# A nanobody against a putative thioesterase

The starting design is a 113-residue nanobody that sits on a largely acidic patch of a putative thioesterase from Actinomycetes. Every structure and effect here is computed, and none has been checked by a binding experiment.

Target sequence: MTKLVCLHHAGGNTSVFRQWAQYAPPGLELMPVALPTSSNSGRSRLHRSTEELIPALAADLERDVGDDFVLFGKSMGGLLAYLLTRHFEQHSARRPKVLAIAAFGAPHVPWGDFAAGHDDDALMTRLHAIGGIPDWLIQHPSWVRPFLGLMRDDARMCAEYRHIPQELPLSVPVRVFAGDRDPLVPRDAFDRWGEVGEDVKVTFLRGGHYLVSEDFGLLRQAIFSLALHGRPPACSIPTVKSSAAQPGSSSISPSVAADQGRVDQSCRQL

Starting nanobody: DVQLQASGGGSVQAGGSLRLSCVASQNISGFRTMGWYRQVPGSQRERVALIFFDKTYYAGSVEGRFTISRDNAKNSIYLQMNNLKPEDSAVYYCRALGDDDYWGQGTQVTVSS

Predicted complex (target, then binder):
């Protein structure tokens, strides 16, 4: 049983992966991660920095993951998944088979606080414009406003992250998935993932920053295929390098097997 | 399709030396990642030595004893292994990573105490 550890975006929770659980094939177990909160209401984070959060999450995961697991993170969750992978490489005999990242640029490329300088109404408008709040929910601002504190805490934690140069590139394979219309992460930030891991591949999918509001099926299929086929290869996995990505009409198209609608071409059979 | 042929393994007494070679069937000058990995049965494959862009990296357990090198003219990478220990016994695999990920078939290294 392969475990897929799922880390949500800023302001999210484990429910963002609820629909994915419906499609989980045999042999794959989803493990959505809840970030600790400091109150029974769940409206503030227990940890304010990645330096506090990552050891706590790693300790919990070390109890619960077996030897066969993948770390996946989207947006903020991508930063957390990267930092967890570094933590496991430094402090544990156990490693994820693959680090999967969606909609997060390379950790050494600086980024700002998406929420800073915006009152609650402005922040909700910004989140809606990029797909972070769905149409049906934005019409009920009283339902959203109580949870903007979590969004602000998470955004601040990401913006205050200070990358420490690493002596060694990651040995764990890294697979990055980017929306071809992501308005928040520049394309070169995705490309620079190749500087932090020995085995990095970047795939562009049709979609924006959240990838779930436009075509979450492609991301889900890619991540599930990656998790199920992540054993050490005797074969090559198709690579979409950022600078050499396949030409498309208006953007770089993701790699998809044309005959089956598969998201990634798996290893060629030996 | 790139084929990697690893050779140079064998049996040696502790304290001895071996030099592993890995010859590619095609030009490898464009690969940014090339390396040597090892595996003991029942364990995960372990990174031993890596050429990453223009820098070399080593596992702590082999630092100062092993040297990775690359000869683009011969489409080859090498691993010079000195002061071998019984803990170094494993199957050693070379790797070249570009658009695709290529592995050699492995060569056995056995170090007797």
């Amino acid at each position: 049983m392969t475990k897929l550890v799922c880390l949500h975006h800023a302001g999210g929770n484990t429910s963002v992966f609820r629909q994915w659980a419906q499609y989980a094939p045999p042999g794959l177990e989803l493990m959505p991660v809840a970030l600790p909160t400091s109150s029974n209401s769940g409206r503030s984070r227990l940890h304010r920095s990645t330096e506090e959060l990552i050891p706590a999450l790693a300790a919990d995961l070390e109890r619960d993951v077996g030897d066969d697991f993948v770390l996946f993170g989207k947006s903020m969750g991508g930063l957390l998944a990267y930092l967890l992978t570094r933590h496991f490489e430094q402090h544990s005999a156990r490693r994820p088979k693959v680090l999967a990242i969606a909609a997060f640029g390379a950790p050494h490329v600086p980024w700002g606080d998406f929420a800073a300088g915006h009152d609650d109404d402005a922040l909700m408008t910004r989140l809606h414009a990029i797909g972070g709040i769905p149409d049906w929910l934005i019409q009920h601002p009283s339902w959203v406003r109580p949870f903007l504190g979590l969004m602000r805490d998470d955004a601040r934690m990401c913006a205050e992250y200070r990358h420490i140069p690493q002596e060694l590139p990651l040995s764990v394979p890294v697979r990055v998935f980017a929306g071809d219309r992501d308005p928040l992460v520049p394309r070169d930030a995705f490309d620079r993932w190749g500087e932090v891991g020995e085995d990095v591949k970047v795939t562009f999918l049709r979609g924006g920053h959240y990838l779930v509001s436009e075509d979450f099926g492609l991301l889900r299929q890619a991540i599930f295929s990656l998790a199920l086929h992540g054993r050490p290869p005797a074969c090559s996995i198709p690579t979409v390098k950022s600078s050499a990505a396949q030409p498309g009409s208006s953007s770089i198209s993701p790699s998809v097997a044309a005959d089956q609608g598969r998201v990634d071409q798996s290893c060629r059979q030996l | 399709d790139v084929q990697l042929q690893a050779s140079g393994g064998g049996s040696v007494q502790a304290g001895g030396s071996l030099r592993l070679s890995c010859v590619a069937s095609q030009n490898i000058s464009g690969f940014r990642t090339m390396g040597w990995y090892r595996q003991v049965p029942g364990s995960q494959r372990e990174r031993v030595a890596l050429i990453f862009f223009d820098k070399t990296y080593y596992a702590g357990s082999v630092e100062g004893r092993f040297t990775i090198s690359r000869d683009n003219a011969k489409n080859s990478i090498y691993l010079q292994m000195n002061n071998l220990k019984p803990e170094d016994s494993a199957v050693y695999y070379c790797r070249a990573l570009g658009d695709d990920d290529y592995w050699g078939q492995g060569t056995q290294v056995t170090v007797s105490s």

Numbering runs sequentially along each chain, without an antibody scheme. The site comprises target loop E167 to S171, helix residues G194 and E195, and a loop from G197 to D199 that leads into a strand.

From the binder's CDR2, L50, F52 and Y57 gather around target P169. Framework residues Y37 and R47 meet target E198 through a hydrogen bond and a salt bridge, respectively. In CDR3, R95 pairs with target E198 and D199, while L97 and the like-charged D101 lie beside D199.

Each trial makes substitutions in the incumbent, the best design so far, and is compared with it.

## CDR2 and the loop around target P169

Trial 1 combines R32N, L50I and F52S, and is predicted to weaken binding. Before the change, CDR1 residue 32 only grazes target G194, L50 rests on P169, and F52 spans P169, E195, G197 and E198. The variant has no reliable placement. Serine offers little of the ring's nonpolar surface, a plausible cost, though the substitutions cannot be separated.

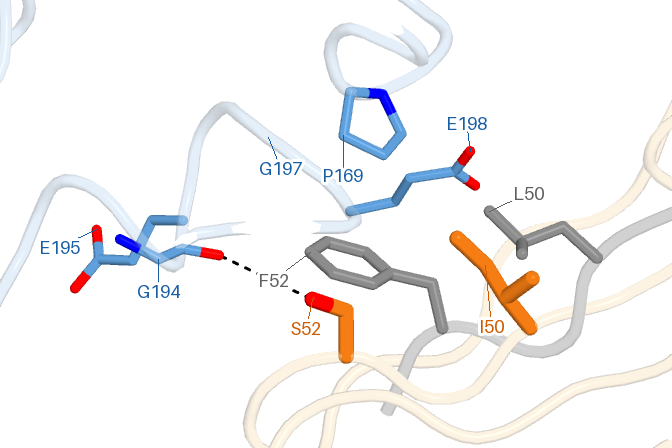
F52S and L50I near target P169, E195 and E198, with old side chains gray, new ones orange and target residues blue. Dashes in these pictures mark polar contacts in a single prediction; a bond that most other predictions lack is treated as absent in the text.

Trial 2, F52E with D100Y, is also predicted to weaken binding. Binder D100 has no stable contact to lose, whereas glutamate at 52 would bring a negative charge between target E195 and E198. Repulsion may be why no dependable pose emerges. The starting design stays.

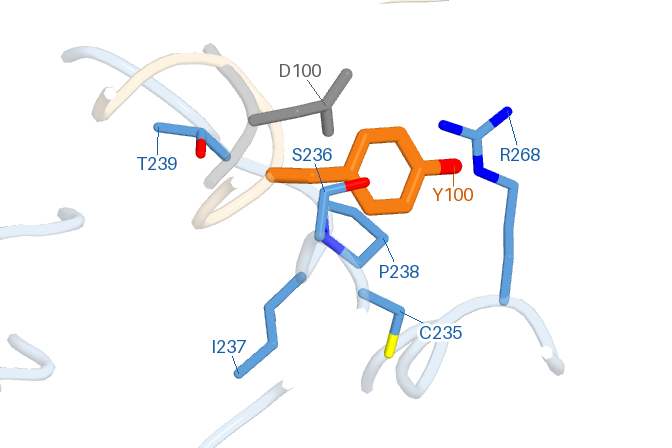
D100Y laid onto the earlier pose, with target C235 to T239 and R268.

In trial 3, Y57I, D100Y and Y102Q together are predicted to weaken binding. Of the replaced residues, only Y57 steadily touches the target, lying along E167, L168 and P169. Isoleucine may cover that stretch less well, but the variant's position is too uncertain to tell.

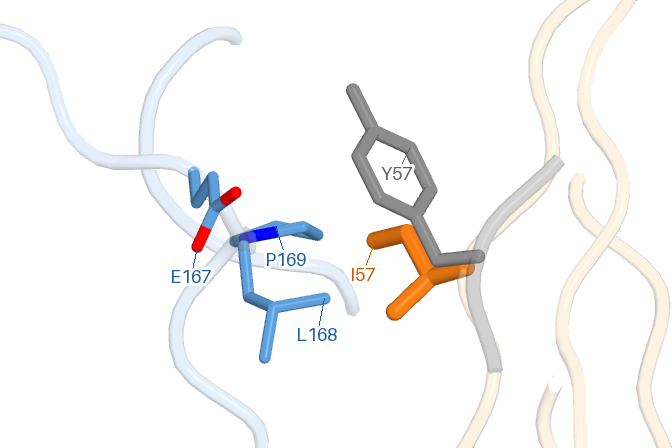
Y57I laid onto the earlier pose beside target E167, L168 and P169.

## The backbone from target G194 to E198

Trial 4 introduces R32K, M34L and F53L, which are predicted to strengthen binding. The pose shifts. Where R32 merely brushes target G194, K32 hydrogen-bonds to the backbone of G194, G197 and E198, as suits an ammonium group among carbonyl oxygens. L53 settles against target E195, whereas F53 only skims G194. Residue 34 stays clear of the target. Either new interaction could help, and all three substitutions enter the incumbent.

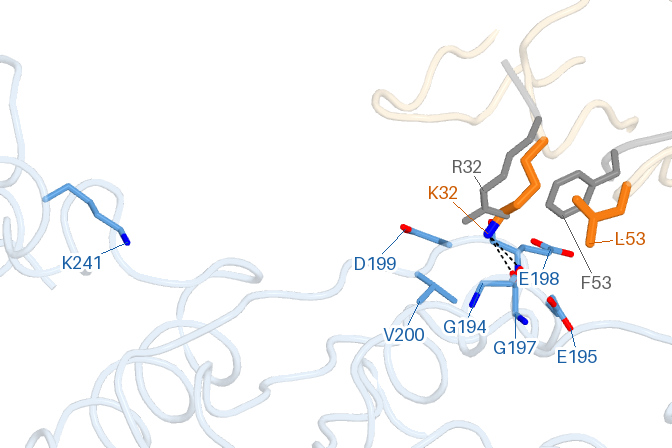
R32K and F53L beside target G194, E195, G197 and E198.

For trial 5, L50F, F52H and Y57G are predicted to weaken binding. Binder F50 keeps target P169 but trades E198 for L168. H52 donates hydrogen bonds to the backbone of G194 and G197, just as K32 loses its own there. Glycine at 57 gives up nearly all the tyrosine's contact with E167 and L168, so the variant may lose packing while merely exchanging hydrogen bonds.

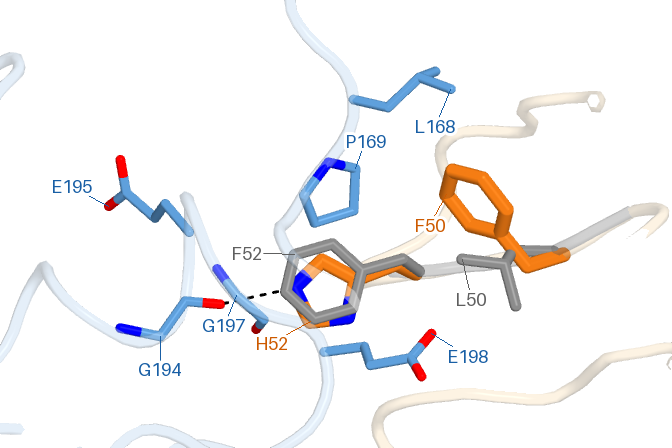
F52H and L50F near target L168, P169, G194 and G197, with the old binder laid onto the new pose.

Trial 6 pairs T33R with L53R and is predicted to weaken binding sharply. In the incumbent, T33 hydrogen-bonds to the backbone of target E198, and L53 leans on E195. Arginines might seem suited to those acids, yet the model cannot place the variant with confidence. Their bulk may outweigh their charge.

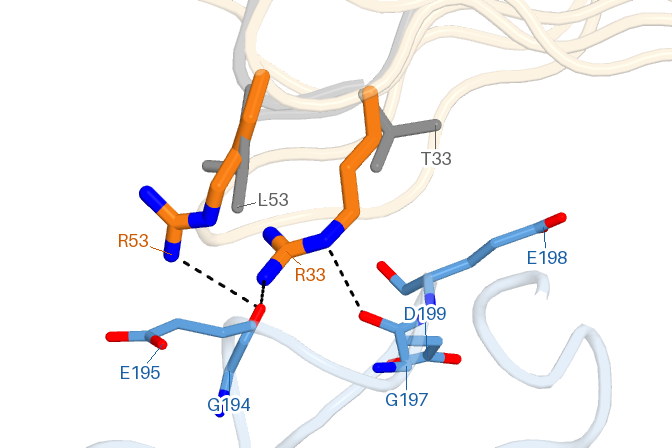
T33R and L53R near target E195, E198 and D199.

K32D and Y57F, in trial 7, are predicted to weaken binding greatly. Aspartate cannot donate the hydrogen bonds that K32 makes to the target backbone, and it adds negative charge near E198. Phenylalanine keeps the ring that lies on target E167 and L168 but drops its hydroxyl. With no convincing pose, the charge reversal is only a suspect.

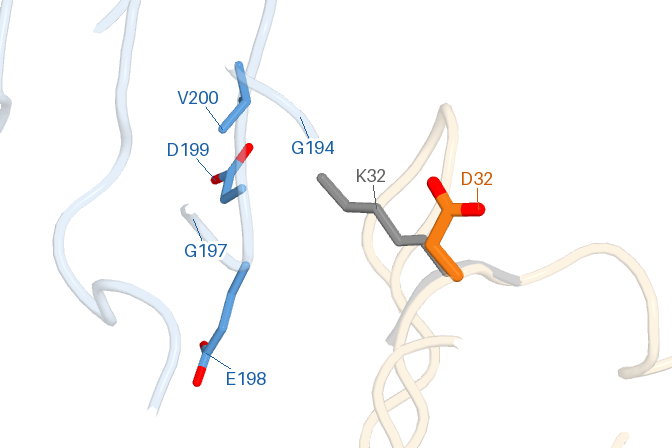
K32D laid onto the earlier pose near target G194, G197 and E198.

## Around the acidic pair, target E198 and D199

Trial 8 brings F52H, L97R and D101G, and is predicted to strengthen binding. Binder R97 forms a salt bridge with target D199, where leucine only made nonpolar contact with E198 and D199. G101 removes a negative charge beside D199. H52 retains P169 and E195 and again takes over from K32 at the G194 and G197 backbone, while T33 loses its bond to E198. Since F52H also appears in trial 5, the better charge balance is an appealing explanation. This variant becomes the incumbent.

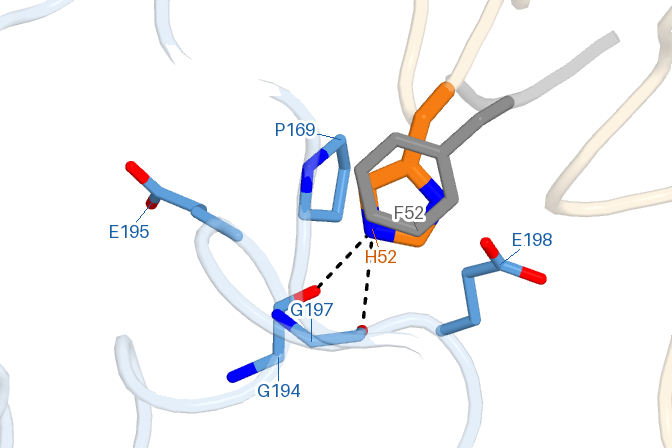
F52H among target P169, G194, E195 and G197.

With H52L and R97L, trial 9 is predicted to strengthen binding further. L52 rests on target P169 without histidine's hydrogen bonds, and L97 touches D199 without a salt bridge. Elsewhere, binder T33 regains the E198 backbone and the backbone of D99 bonds to target K201, although R47 loses a salt bridge to target E89 and contacts with L168 fall away. The polar interactions at 52 and 97 thus appear dispensable. Both leucines are carried forward, along with G101.

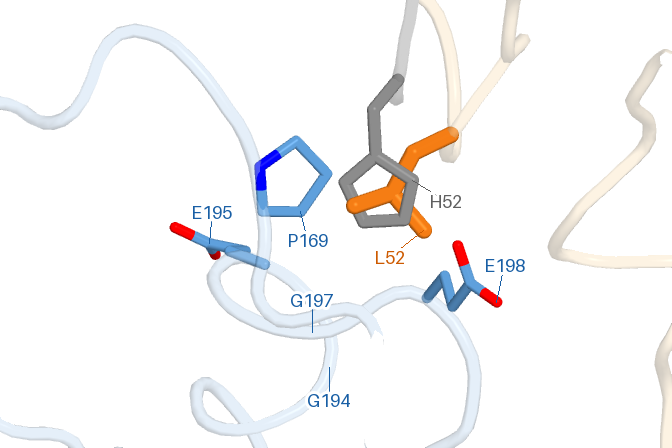
H52L beside target P169, E195 and E198.

Trial 10 tests L50R and R95K, a pair predicted to weaken binding severely. In the incumbent, L50 lies against target E198 and binder R95 forms a salt bridge with it. The variant finds no trustworthy pose. Lysine keeps the charge but lacks arginine's broad hydrogen-bonding head, and arginine at 50 may crowd a glutamate that already has partners.

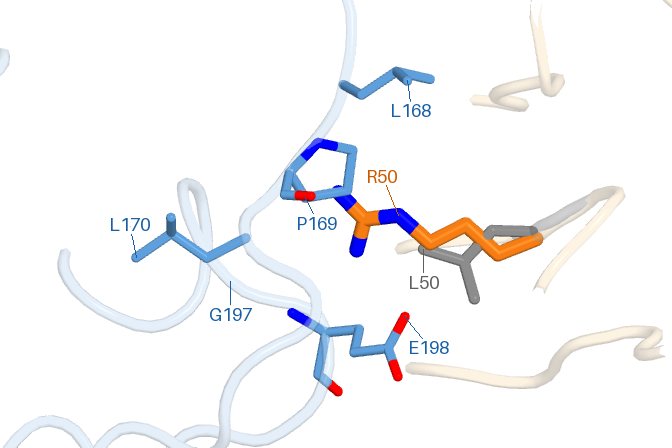
L50R laid onto the earlier pose near target P169 and E198.

## The edges of the site

In trial 11, Y57Q, Y58F and L97I are predicted to leave binding essentially unchanged. Q57 keeps only a light touch on target E167 to P169, residue 58 remains peripheral, and I97 reaches E198 as well as D199. As the pose shifts, binder L50 leaves E198, but R47 gains L168, L53 gains G194, and the backbone of G60 bonds to E167. These gains may offset the lost ring. The incumbent stands.

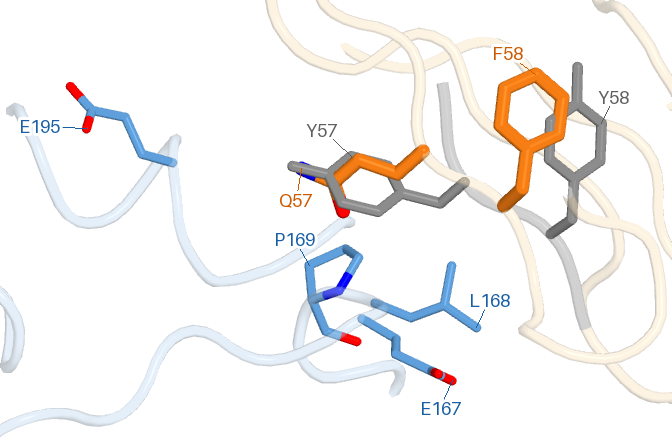
Y57Q and Y58F alongside target E167, L168 and P169.

Trial 12 makes G30R and T33A in CDR1, and is predicted to strengthen binding. Neither glycine nor arginine at 30 holds a steady contact. A33 surrenders threonine's hydrogen bond and most of its contact with target E198, while binder L97 now reaches that glutamate. The contacts do not clearly explain the gain, though extra room or a more positive binder might contribute. Both substitutions join the incumbent.

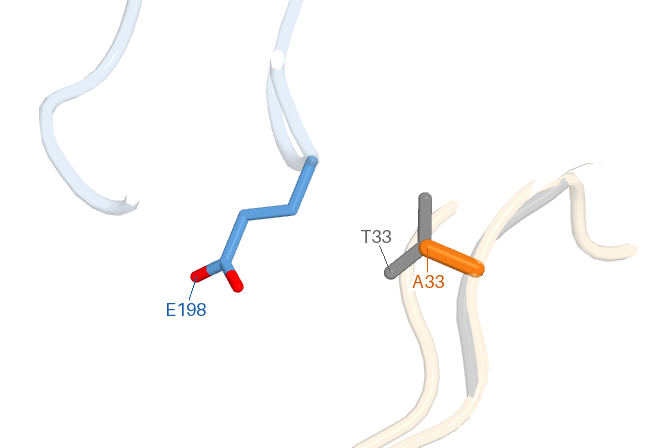
T33A beside target E198, with the old binder laid onto the new pose.

Y57F and D99L make up trial 13, which is predicted to weaken binding markedly. The nanobody adopts a different pose. Residue 57 moves from target L168 and P169 to P141, and residue 99 exchanges its backbone bond to K201 for a backbone bond and packing with R126. Both substitutions remove polar groups, and either might unsettle the original arrangement.

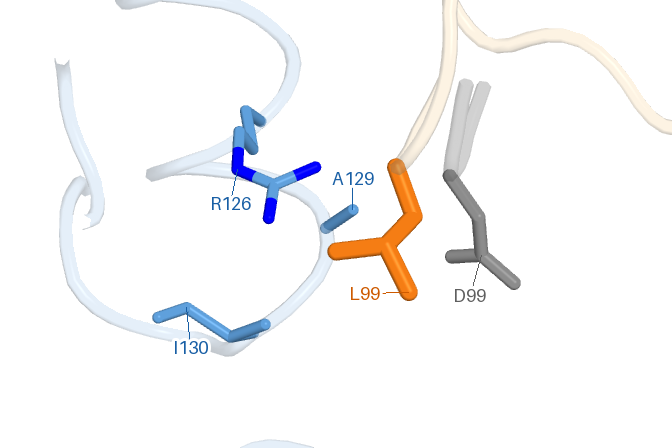
D99L near target R126, A129 and I130, with the old binder laid onto the new pose.

## CDR2 and the helix at target E195

Trial 14 applies L50I, L53D and Y58K, and is predicted to weaken binding substantially. I50 no longer sits on target P169 and only grazes L168 and E198. D53 leaves E195, perhaps repelled by it, while K58 stays at the margin. New contacts from binder R47, including a salt bridge to target E89, apparently cannot make up for the lost packing.

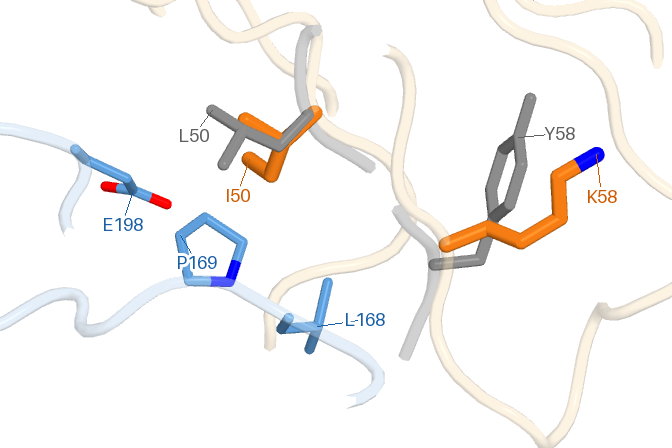
L50I and Y58K near target L168, P169 and E198.

For trial 15, the set L53S, Y57W and R95H is predicted to weaken binding by a wide margin. Serine offers less surface to target E195, tryptophan needs more room at L168 and P169, and a mostly neutral histidine is unlikely to sustain the salt bridge to E198. Any of these could account for the unresolved pose.

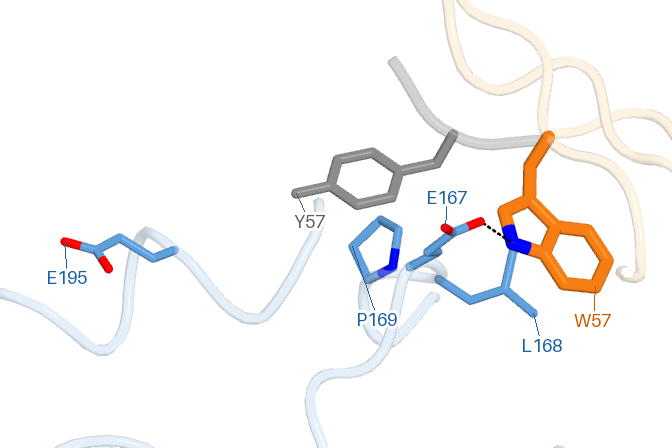
Y57W beside target E167, L168 and P169.

Trial 16, with L52F, L53R and Y57L, is predicted to weaken binding considerably. F52 keeps target P169 but exchanges E195 for G197 and E198. R53 lies on E195 without forming a salt bridge, and L57 retains L168 and P169. Binder R95 and D100 even gain salt bridges to target D199 and K201, respectively, so the contacts leave this loss unexplained.

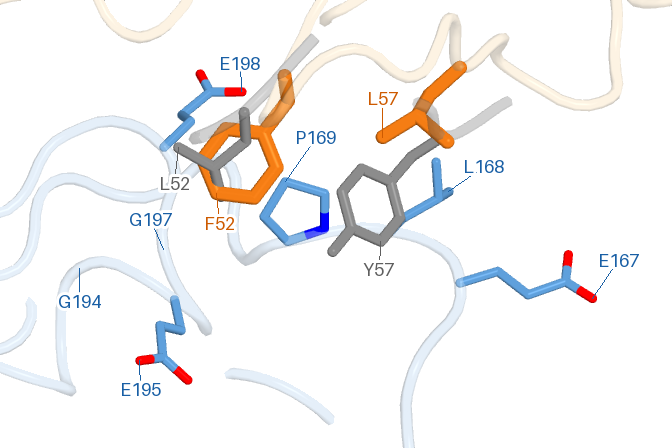
L52F and Y57L near target L168, P169, E195 and E198.

In trial 17, L53V and L97F are predicted to weaken binding. The shorter V53 loses target E195 and only brushes G194. F97 touches E198 and D199 as leucine does, but binder R95 loses its salt bridge to E198, possibly because the ring intrudes. Neither substitution is kept.

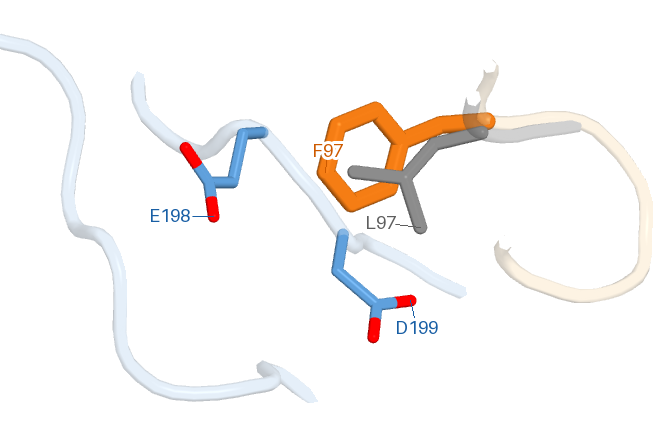
L97F against target E198 and D199.

## What the target wants

The best design comes from trial 12 and carries G30R, R32K, T33A, M34L, F52L, F53L and D101G. It has a confidently modelled interface and is predicted to bind far more strongly than the starting nanobody.

Final nanobody: DVQLQASGGGSVQAGGSLRLSCVASQNISRFKALGWYRQVPGSQRERVALILLDKTYYAGSVEGRFTISRDNAKNSIYLQMNNLKPEDSAVYYCRALGDDGYWGQGTQVTVSS

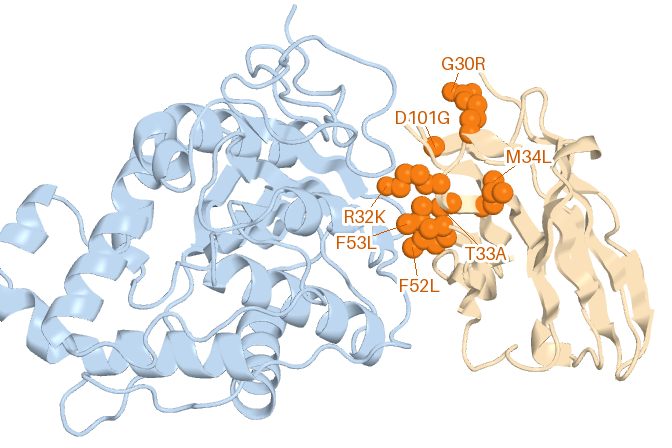
The final complex, with the target pale blue, the binder pale orange and side chains that differ from the start as orange spheres.

The predictions favor a polar anchor on target E198, supplied by binder Y37, R47 and R95, with R47 also bonding to the P169 backbone. Around it they favor moderately sized nonpolar side chains: L50 and L52 on target P169, L53 on E195, and L97 on E198 and D199. Binder Y57 covers L168 and P169, although glutamine is tolerated in one combination, and the backbone of D99 holds target K201. Lysine at 32 and small residues at 33 and 101 accompany predicted gains.

The predictions argue against acidic side chains at binder positions 32, 52 and 53, and against replacing L50 or R95. Positive charge is no general remedy for this acidic patch, since arginine at 33, 50 or 53 appears only in variants predicted to bind much more weakly. Because every trial changes several residues, these preferences are inferences from combinations.